Researcher: The target is a DUF1540 domain-containing protein from Actinomycetes.

Target sequence: MADMPRILDCSVTSCSYNKDKNCGAAAITVGYSTSCTTFIPLTVKGGLERAKPFVGACQKADCVHNSALECTAAAISVGAGTADCLSFEAR

Starting binder: SSMSDEEFLEKFARYHPAIEMLLIEGLYEEARELYEELKNLSPEELQEKQKEVYRSIIRKIREKRRRQ

Backbone model:
């Protein structure tokens, strides 16, 4: 609970860091639109071999889980379509 | 320029999100300094430092916002 939230899975299969719904980035940033801004749509897959990604920062201040750029959720998932944080909850 | 896409993705996965946050906040000197520090770390060193890197950049952003 004191650690930054884990990324349980990511449904954005077009992201170069997505391998079998696992994220290969060291961390992600959630932007103002609730979307993962770490998303990168190259035609090849890559990233860290055994990443344990977490939410490094979140810019969506309207989320009940956002405490001054930090996410207080236990974990999140990234949804298809817009790469949105599925744990977002408006105040 | 002739870095493979796989090598590019690996390097970007290590530091891009932290550097991106600083750039978005206009902390360019801090972003350049962090990039120089991170690019020379081994994968093991970088993995161990990730949480502290994010805590450090959040502190810098909070401090900048308080001064404005």
């Amino acid at each position: 609970m004191a650690d930054m939230p884990r990324i349980l899975d990511c449904s954005v299969t077009s992201c170069s860091y997505n391998k079998d719904k696992n994220c290969g980035a060291a961390a992600i940033t959630v932007g103002y639109s609730t979307s993962c801004t770490t998303f990168i749509p190259l035609t090849v897959k890559g990233g860290l071999e055994r990443a344990k990604p977490f939410v490094g920062a979140c810019q969506k201040a309207d989320c009940v889980h956002n405490s001054a750029l930090e996410c207080t959720a236990a974990a999140i998932s990234v949804g298809a379509g817009t790469a949105d944080c599925l744990s977002f909850e408006a105040r | 320029s002739s870095m493979s896409d796989e090598e590019f993705l690996e390097k970007f996965a290590r530091y891009h999100p932290a550097i991106e946050m600083l750039l978005i906040e206009g902390l360019y000197e801090e972003a350049r300094e962090l990039y120089e520090e991170l690019k020379n770390l081994s994968p093991e060193e970088l993995q161990e430092k990730q949480k502290e890197v994010y805590r450090s950049i959040i502190r810098k952003i909070r401090e900048k916002r308080r001064r404005q």

Modeller: All structures and binding effects here are inferred by computation, not observed.

Researcher: What do Gln47→Lys, Lys51→Glu and Tyr54→Ile do in the binder's third helix?

Modeller: The variant ranks lower than the start. Originally, Lys51 forms a salt bridge with target Asp3, Tyr54 lies against target Met4, Ala27, Phe54 and Gly56, and Gln47 makes little contact. The variant has no reliable placement, so charge reversal and the lost ring are only suspects.

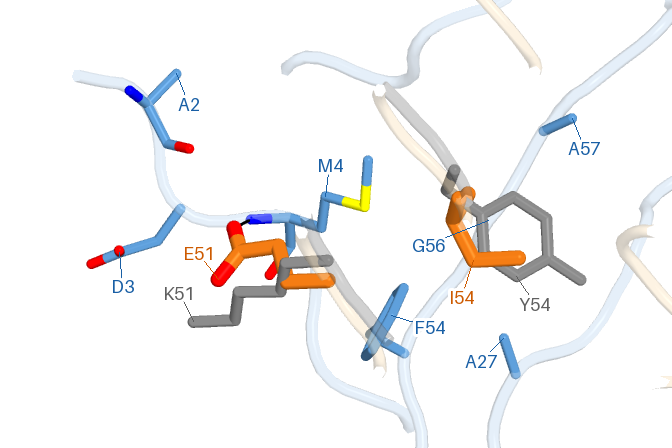
Tyr54→Ile and Lys51→Glu near target Asp3, Met4 and Phe54, with old side chains gray, new ones orange and target residues blue. The close-ups each come from a single predicted structure, whose polar contacts are dashed; some don't hold up in repeat predictions, and the text doesn't count them.

Researcher: And Leu9→Gln and Phe12→Leu in the first helix, with Arg62→Ala in the third?

Modeller: Predicted affinity falls. Leu9 originally covers a patch including target Tyr17, Ile40 and Leu42, Phe12 grazes that tyrosine, and Arg62 pairs with target Glu70. Losing nonpolar packing or the charge pair could matter, but the new arrangement is uncertain.

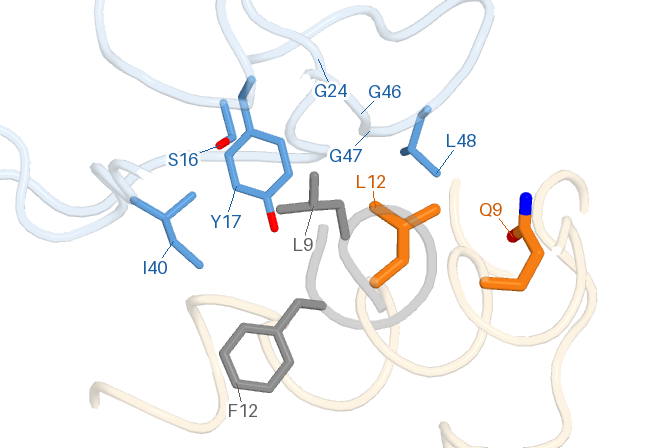
Leu9→Gln and Phe12→Leu, laid onto the earlier pose, near target Tyr17 and Ile40.

Researcher: What about Pro17→Gln, Met21→Val and Arg62→His?

Modeller: They are expected to reduce affinity. Besides replacing Arg62, they alter first-helix residues that meet the target: Pro17 at its Ala27, and Met21 at its Thr29, Ala57 and Gln59. No dependable complex emerges, and the effects cannot be separated.

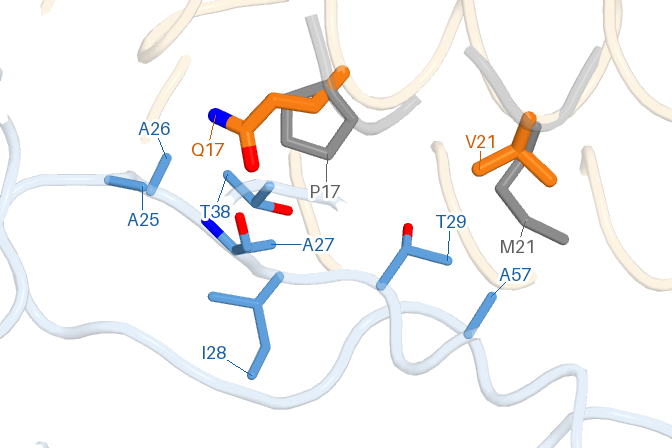
Pro17→Gln and Met21→Val near target Ala27, Thr29 and Ala57.

Researcher: How do Leu9→Ile, Arg14→Leu and Met21→Phe fare?

Modeller: This variant ranks higher and becomes the working design. Ile9 keeps only target Gly46 from leucine's broad patch. Leu14 retains target Leu48, Phe21 retains methionine's partners, and binder His16 gains target Ile40. A nonpolar neighbour for Leu48 or the broad aromatic ring may help, but no substitution can be credited alone.

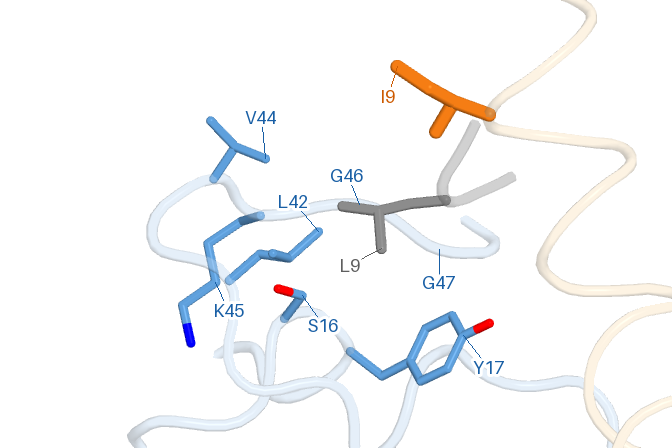
Leu9→Ile near target Tyr17, Leu42 and Gly46.

Researcher: What does Tyr54→His do to that design?

Modeller: It is predicted to diminish binding. Histidine keeps target Ala27, Phe54 and Gly56 but loses Ala57. The smaller ring may fill this surface less well, though contacts also shift elsewhere.

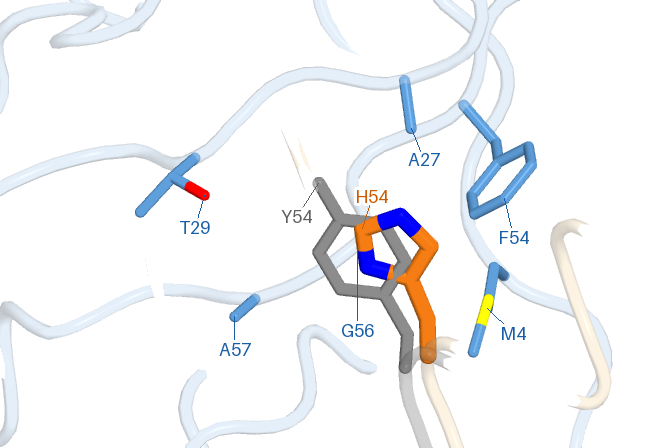
Tyr54→His near target Ala27, Phe54 and Ala57.

Researcher: And next door, Arg55→Pro?

Modeller: It ranks lower. Arginine only brushes target Asp3 and Met4, whereas proline rests against Met4. Proline may strain the third helix, and binder His16 loses its hydrogen bond to target Tyr17.

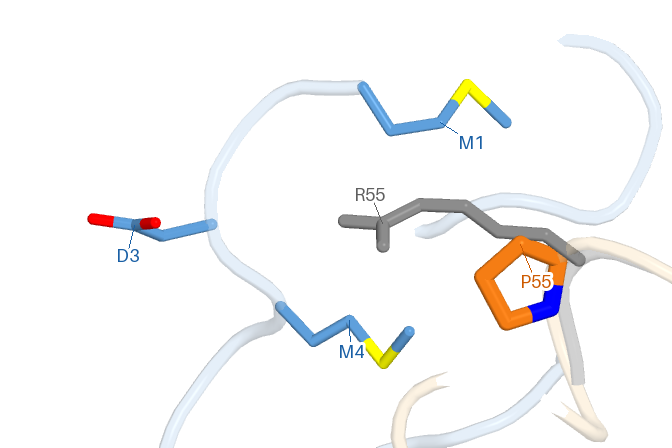
Arg55→Pro near target Asp3 and Met4.

Researcher: What happens with Phe12→Ile, Phe21→Arg and Tyr54→Glu?

Modeller: Predicted affinity falls sharply. In the working design, Phe12 meets target Ile40, while Phe21 and Tyr54 both contact target Ala57 and its surroundings. Trading these rings for a smaller side chain and two charges plausibly spoils the packing, though the variant cannot be placed with confidence.

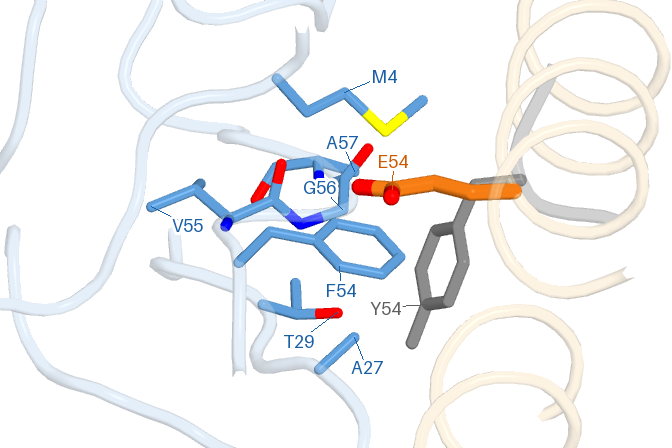
Tyr54→Glu, laid onto the earlier pose, near target Ala27, Phe54 and Ala57.

Researcher: How about Ile58→Asn in the third helix?

Modeller: That is expected to reduce affinity. Isoleucine sits against target Ala57, Leu69 and Glu70. Asparagine gives those up for a hydrogen bond to the backbone of target Gly56, apparently too little compensation.

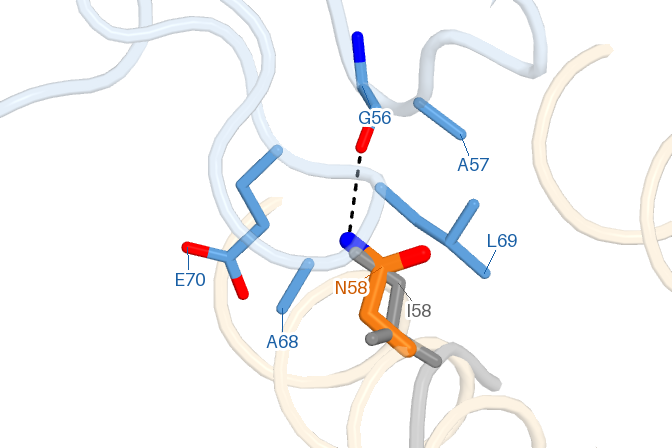
Ile58→Asn near target Gly56, Leu69 and Glu70.

Researcher: And Lys51→Phe?

Modeller: It ranks far lower. Lysine pairs with target Asp3 while lying along target Met4 and Phe54. Phenylalanine offers nonpolar surface without the charge or flexibility, which may be the problem, but there is no trustworthy pose to inspect.

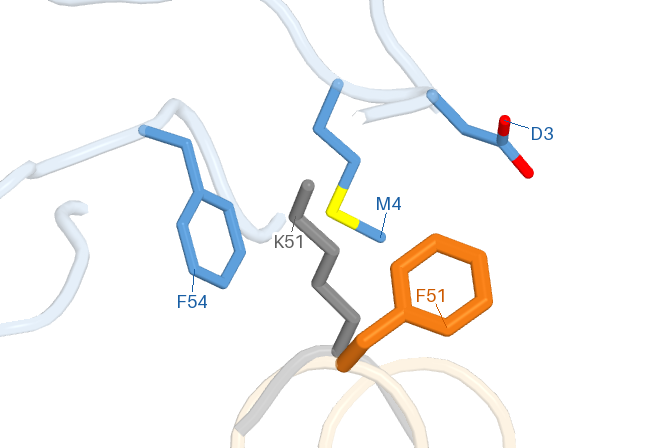
Lys51→Phe near target Asp3, Met4 and Phe54.

Researcher: What does Ile58→Lys do?

Modeller: It is predicted to boost binding and joins the working design. Lysine keeps isoleucine's contacts with target Ala57, Leu69 and Glu70, adding a hydrogen bond to the Gly56 backbone and a salt bridge to Glu70. Its long carbon chain seems to preserve the packing asparagine loses, while its charged tip finds polar partners.

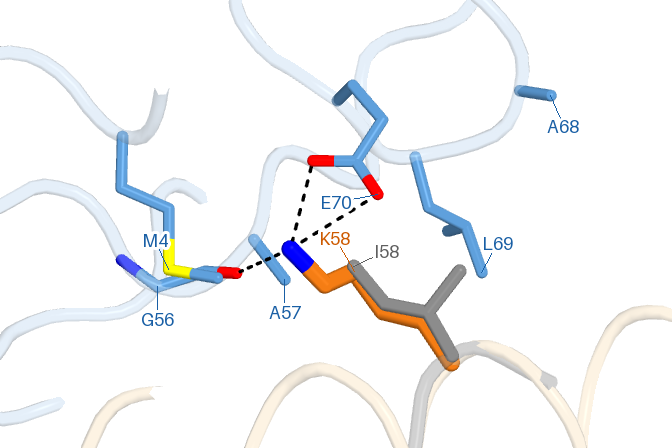
Ile58→Lys near target Gly56, Leu69 and Glu70.

Researcher: In the first helix, what about Ala13→Asn?

Modeller: Predicted affinity falls. Alanine nestles against target Tyr17 and Gly47, with a backbone hydrogen bond to target Ala26. Asparagine merely skims Tyr17, and nearby binder residues lose contacts too, suggesting that its short polar side chain fits poorly.

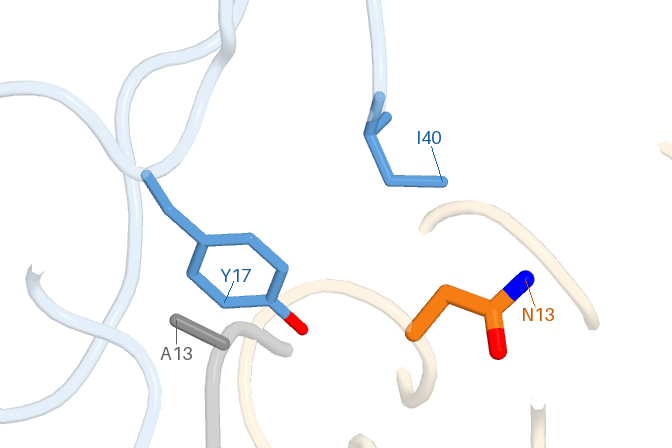
Ala13→Asn near target Tyr17 and Ile40, with the old binder laid onto the new pose.

Researcher: And Asp5→Thr, near that helix's beginning?

Modeller: The ranking is essentially unchanged, and Asp5 stays. Aspartate touches target Val44, while threonine has no consistent partner, so that contact appears to contribute little.

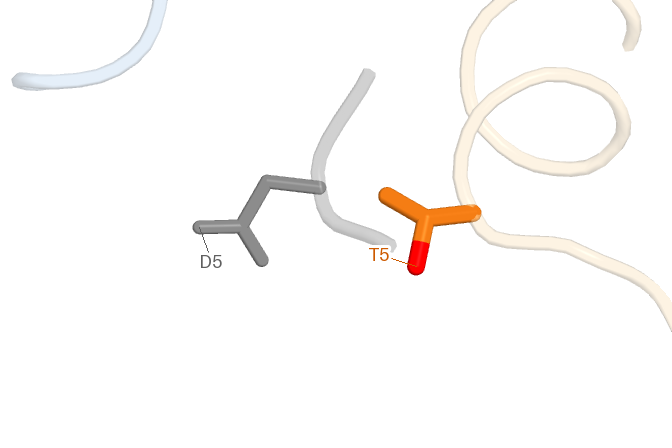
Asp5→Thr, with the old binder laid onto the new pose and no target residue close enough to draw.

Researcher: What of Asp5→Tyr, Glu10→Asn and His16→Phe together?

Modeller: They are expected to reduce affinity greatly. Tyr5 still touches target Val44, and Asn10 exchanges packing against target Gly47 and Leu48 for a hydrogen bond to the Gly47 backbone. Phe16 loses histidine's hydrogen bond to target Tyr17 and its packing with Tyr17, Thr38 and Ile40. That loss is a plausible cause, but it is not isolated.

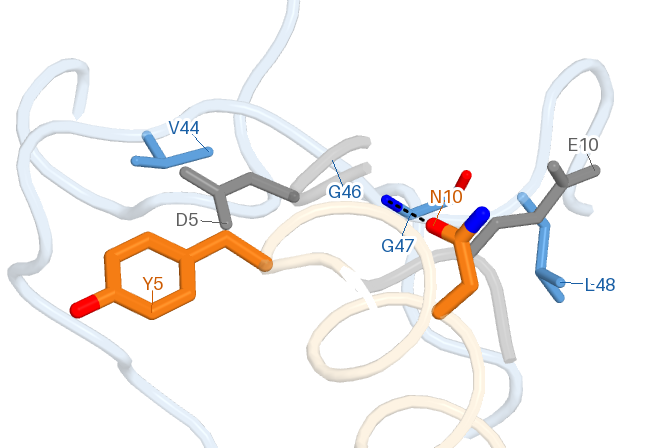
Glu10→Asn and Asp5→Tyr near target Val44, Gly47 and Leu48.

Researcher: How does Ala13→Gln fare?

Modeller: Predicted affinity rises substantially, making this the working design. Glutamine lacks alanine's backbone bond to target Ala26, but keeps target Tyr17 and Gly47 and hydrogen-bonds to the Gly47 backbone. Being one carbon longer than asparagine may let its amide reach that partner. Binder Asp5 also moves from target Val44 to Leu42 and hydrogen-bonds with Thr43.

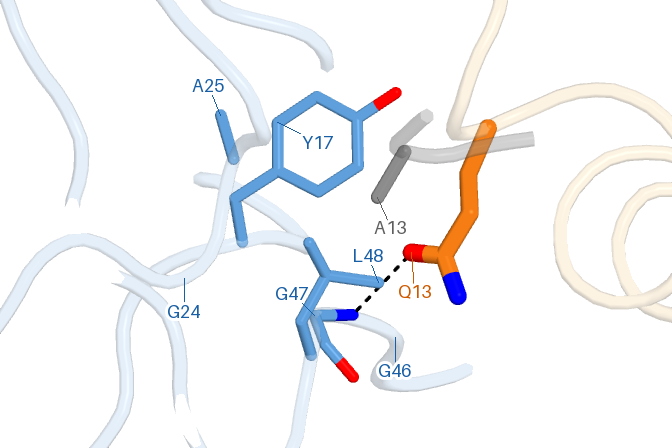
Ala13→Gln near target Tyr17 and Gly47.

Researcher: And Lys58→Glu?

Modeller: It ranks far lower. The binder adopts a different pose, with Glu58 meeting target Leu42 and Thr43 in place of lysine's partners. Repulsion from target Glu70, where there was a salt bridge, probably disfavors the earlier arrangement.

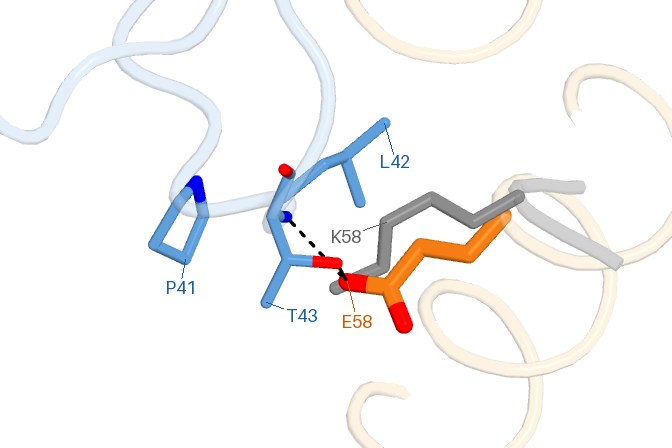
Lys58→Glu near target Leu42 and Thr43, with the old binder laid onto the new pose.

Researcher: What about Arg55→Leu?

Modeller: It is predicted to diminish binding markedly. Both side chains contact target Met4, so local packing does not explain it, although binder Asp5 loses a hydrogen bond to the backbone of target Thr43. Since proline also loses here, positive charge near target Asp3 might matter.

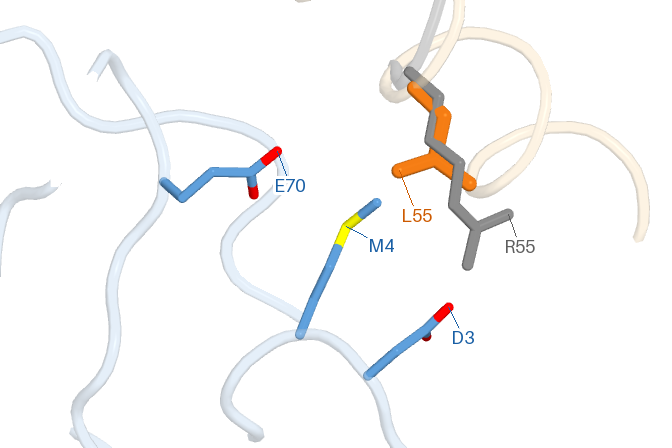
Arg55→Leu near target Asp3, Met4 and Glu70.

Researcher: Farther along that helix, Ile61→Met?

Modeller: Predicted affinity falls steeply. Either residue touches target Leu69, and the contacts leave the drop unexplained.

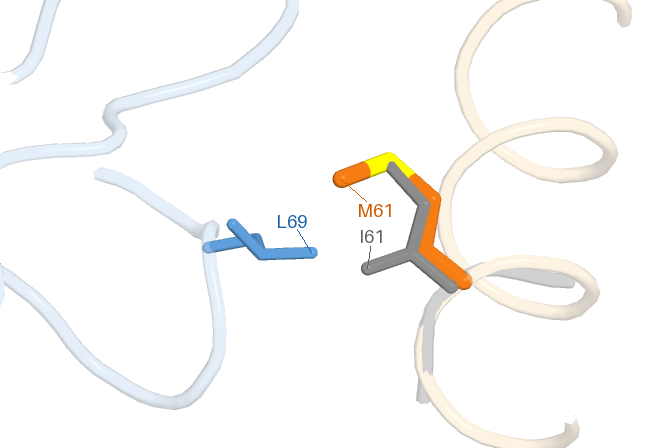
Ile61→Met beside target Leu69.

Researcher: And Asp5→Gln, Lys51→Met and Lys58→Gln?

Modeller: The variant ranks far lower. It neutralizes Asp5, which bonds to target Thr43, Lys51, which lies on target Met4 and Phe54, and Lys58, which pairs with target Glu70. Lost polar interactions may be responsible, but the binder's placement is unresolved and no single substitution can be blamed.

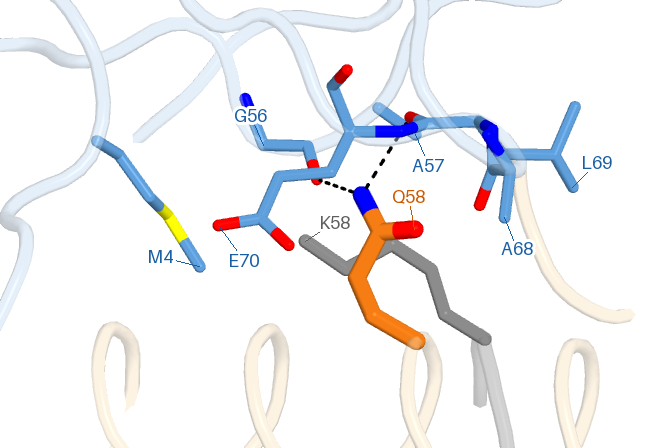
Lys58→Gln near target Gly56, Leu69 and Glu70.

Researcher: Which design is best overall?

Modeller: The one carrying Leu9→Ile, Ala13→Gln, Arg14→Leu, Met21→Phe and Ile58→Lys. It ranks far higher than the start, with a confidently predicted interface.

Its sequence: SSMSDEEFIEKFQLYHPAIEFLLIEGLYEEARELYEELKNLSPEELQEKQKEVYRSIKRKIREKRRRQ

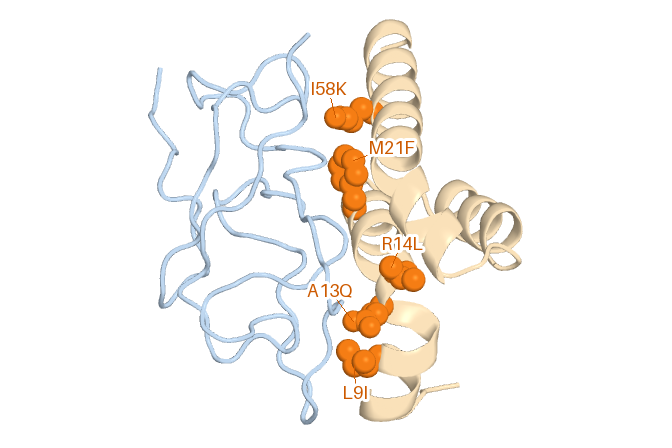
The whole final complex, target pale blue and binder pale orange, with side chains that differ from the start as orange spheres.

Researcher: So what does this target want from a binder?

Modeller: The predictions favor two helices laid across its loops, with side chains that combine packing and polar bonds. The clearest cases are binder Gln13, reaching the backbone of target Gly47, and Lys58, reaching target Gly56 and Glu70.

On the first helix, they also favor nonpolar Ile9, Leu14 and Phe21 against target Leu42, Leu48 and Ala57 respectively, and His16 bonded to target Tyr17, though that evidence comes from combined substitutions. On the third, they favor a large aromatic Tyr54, positive Lys51 and Arg55 by target Met4, and branched Ile61 on target Leu69, with Arg62 also pairing with target Glu70.

They argue against asparagine at binder position 13 or 58, negative charge at 58, a smaller side chain at 54, and removing the positive charge at 51 or 55. Even methionine at 61, which keeps the same contact, is predicted to be costly.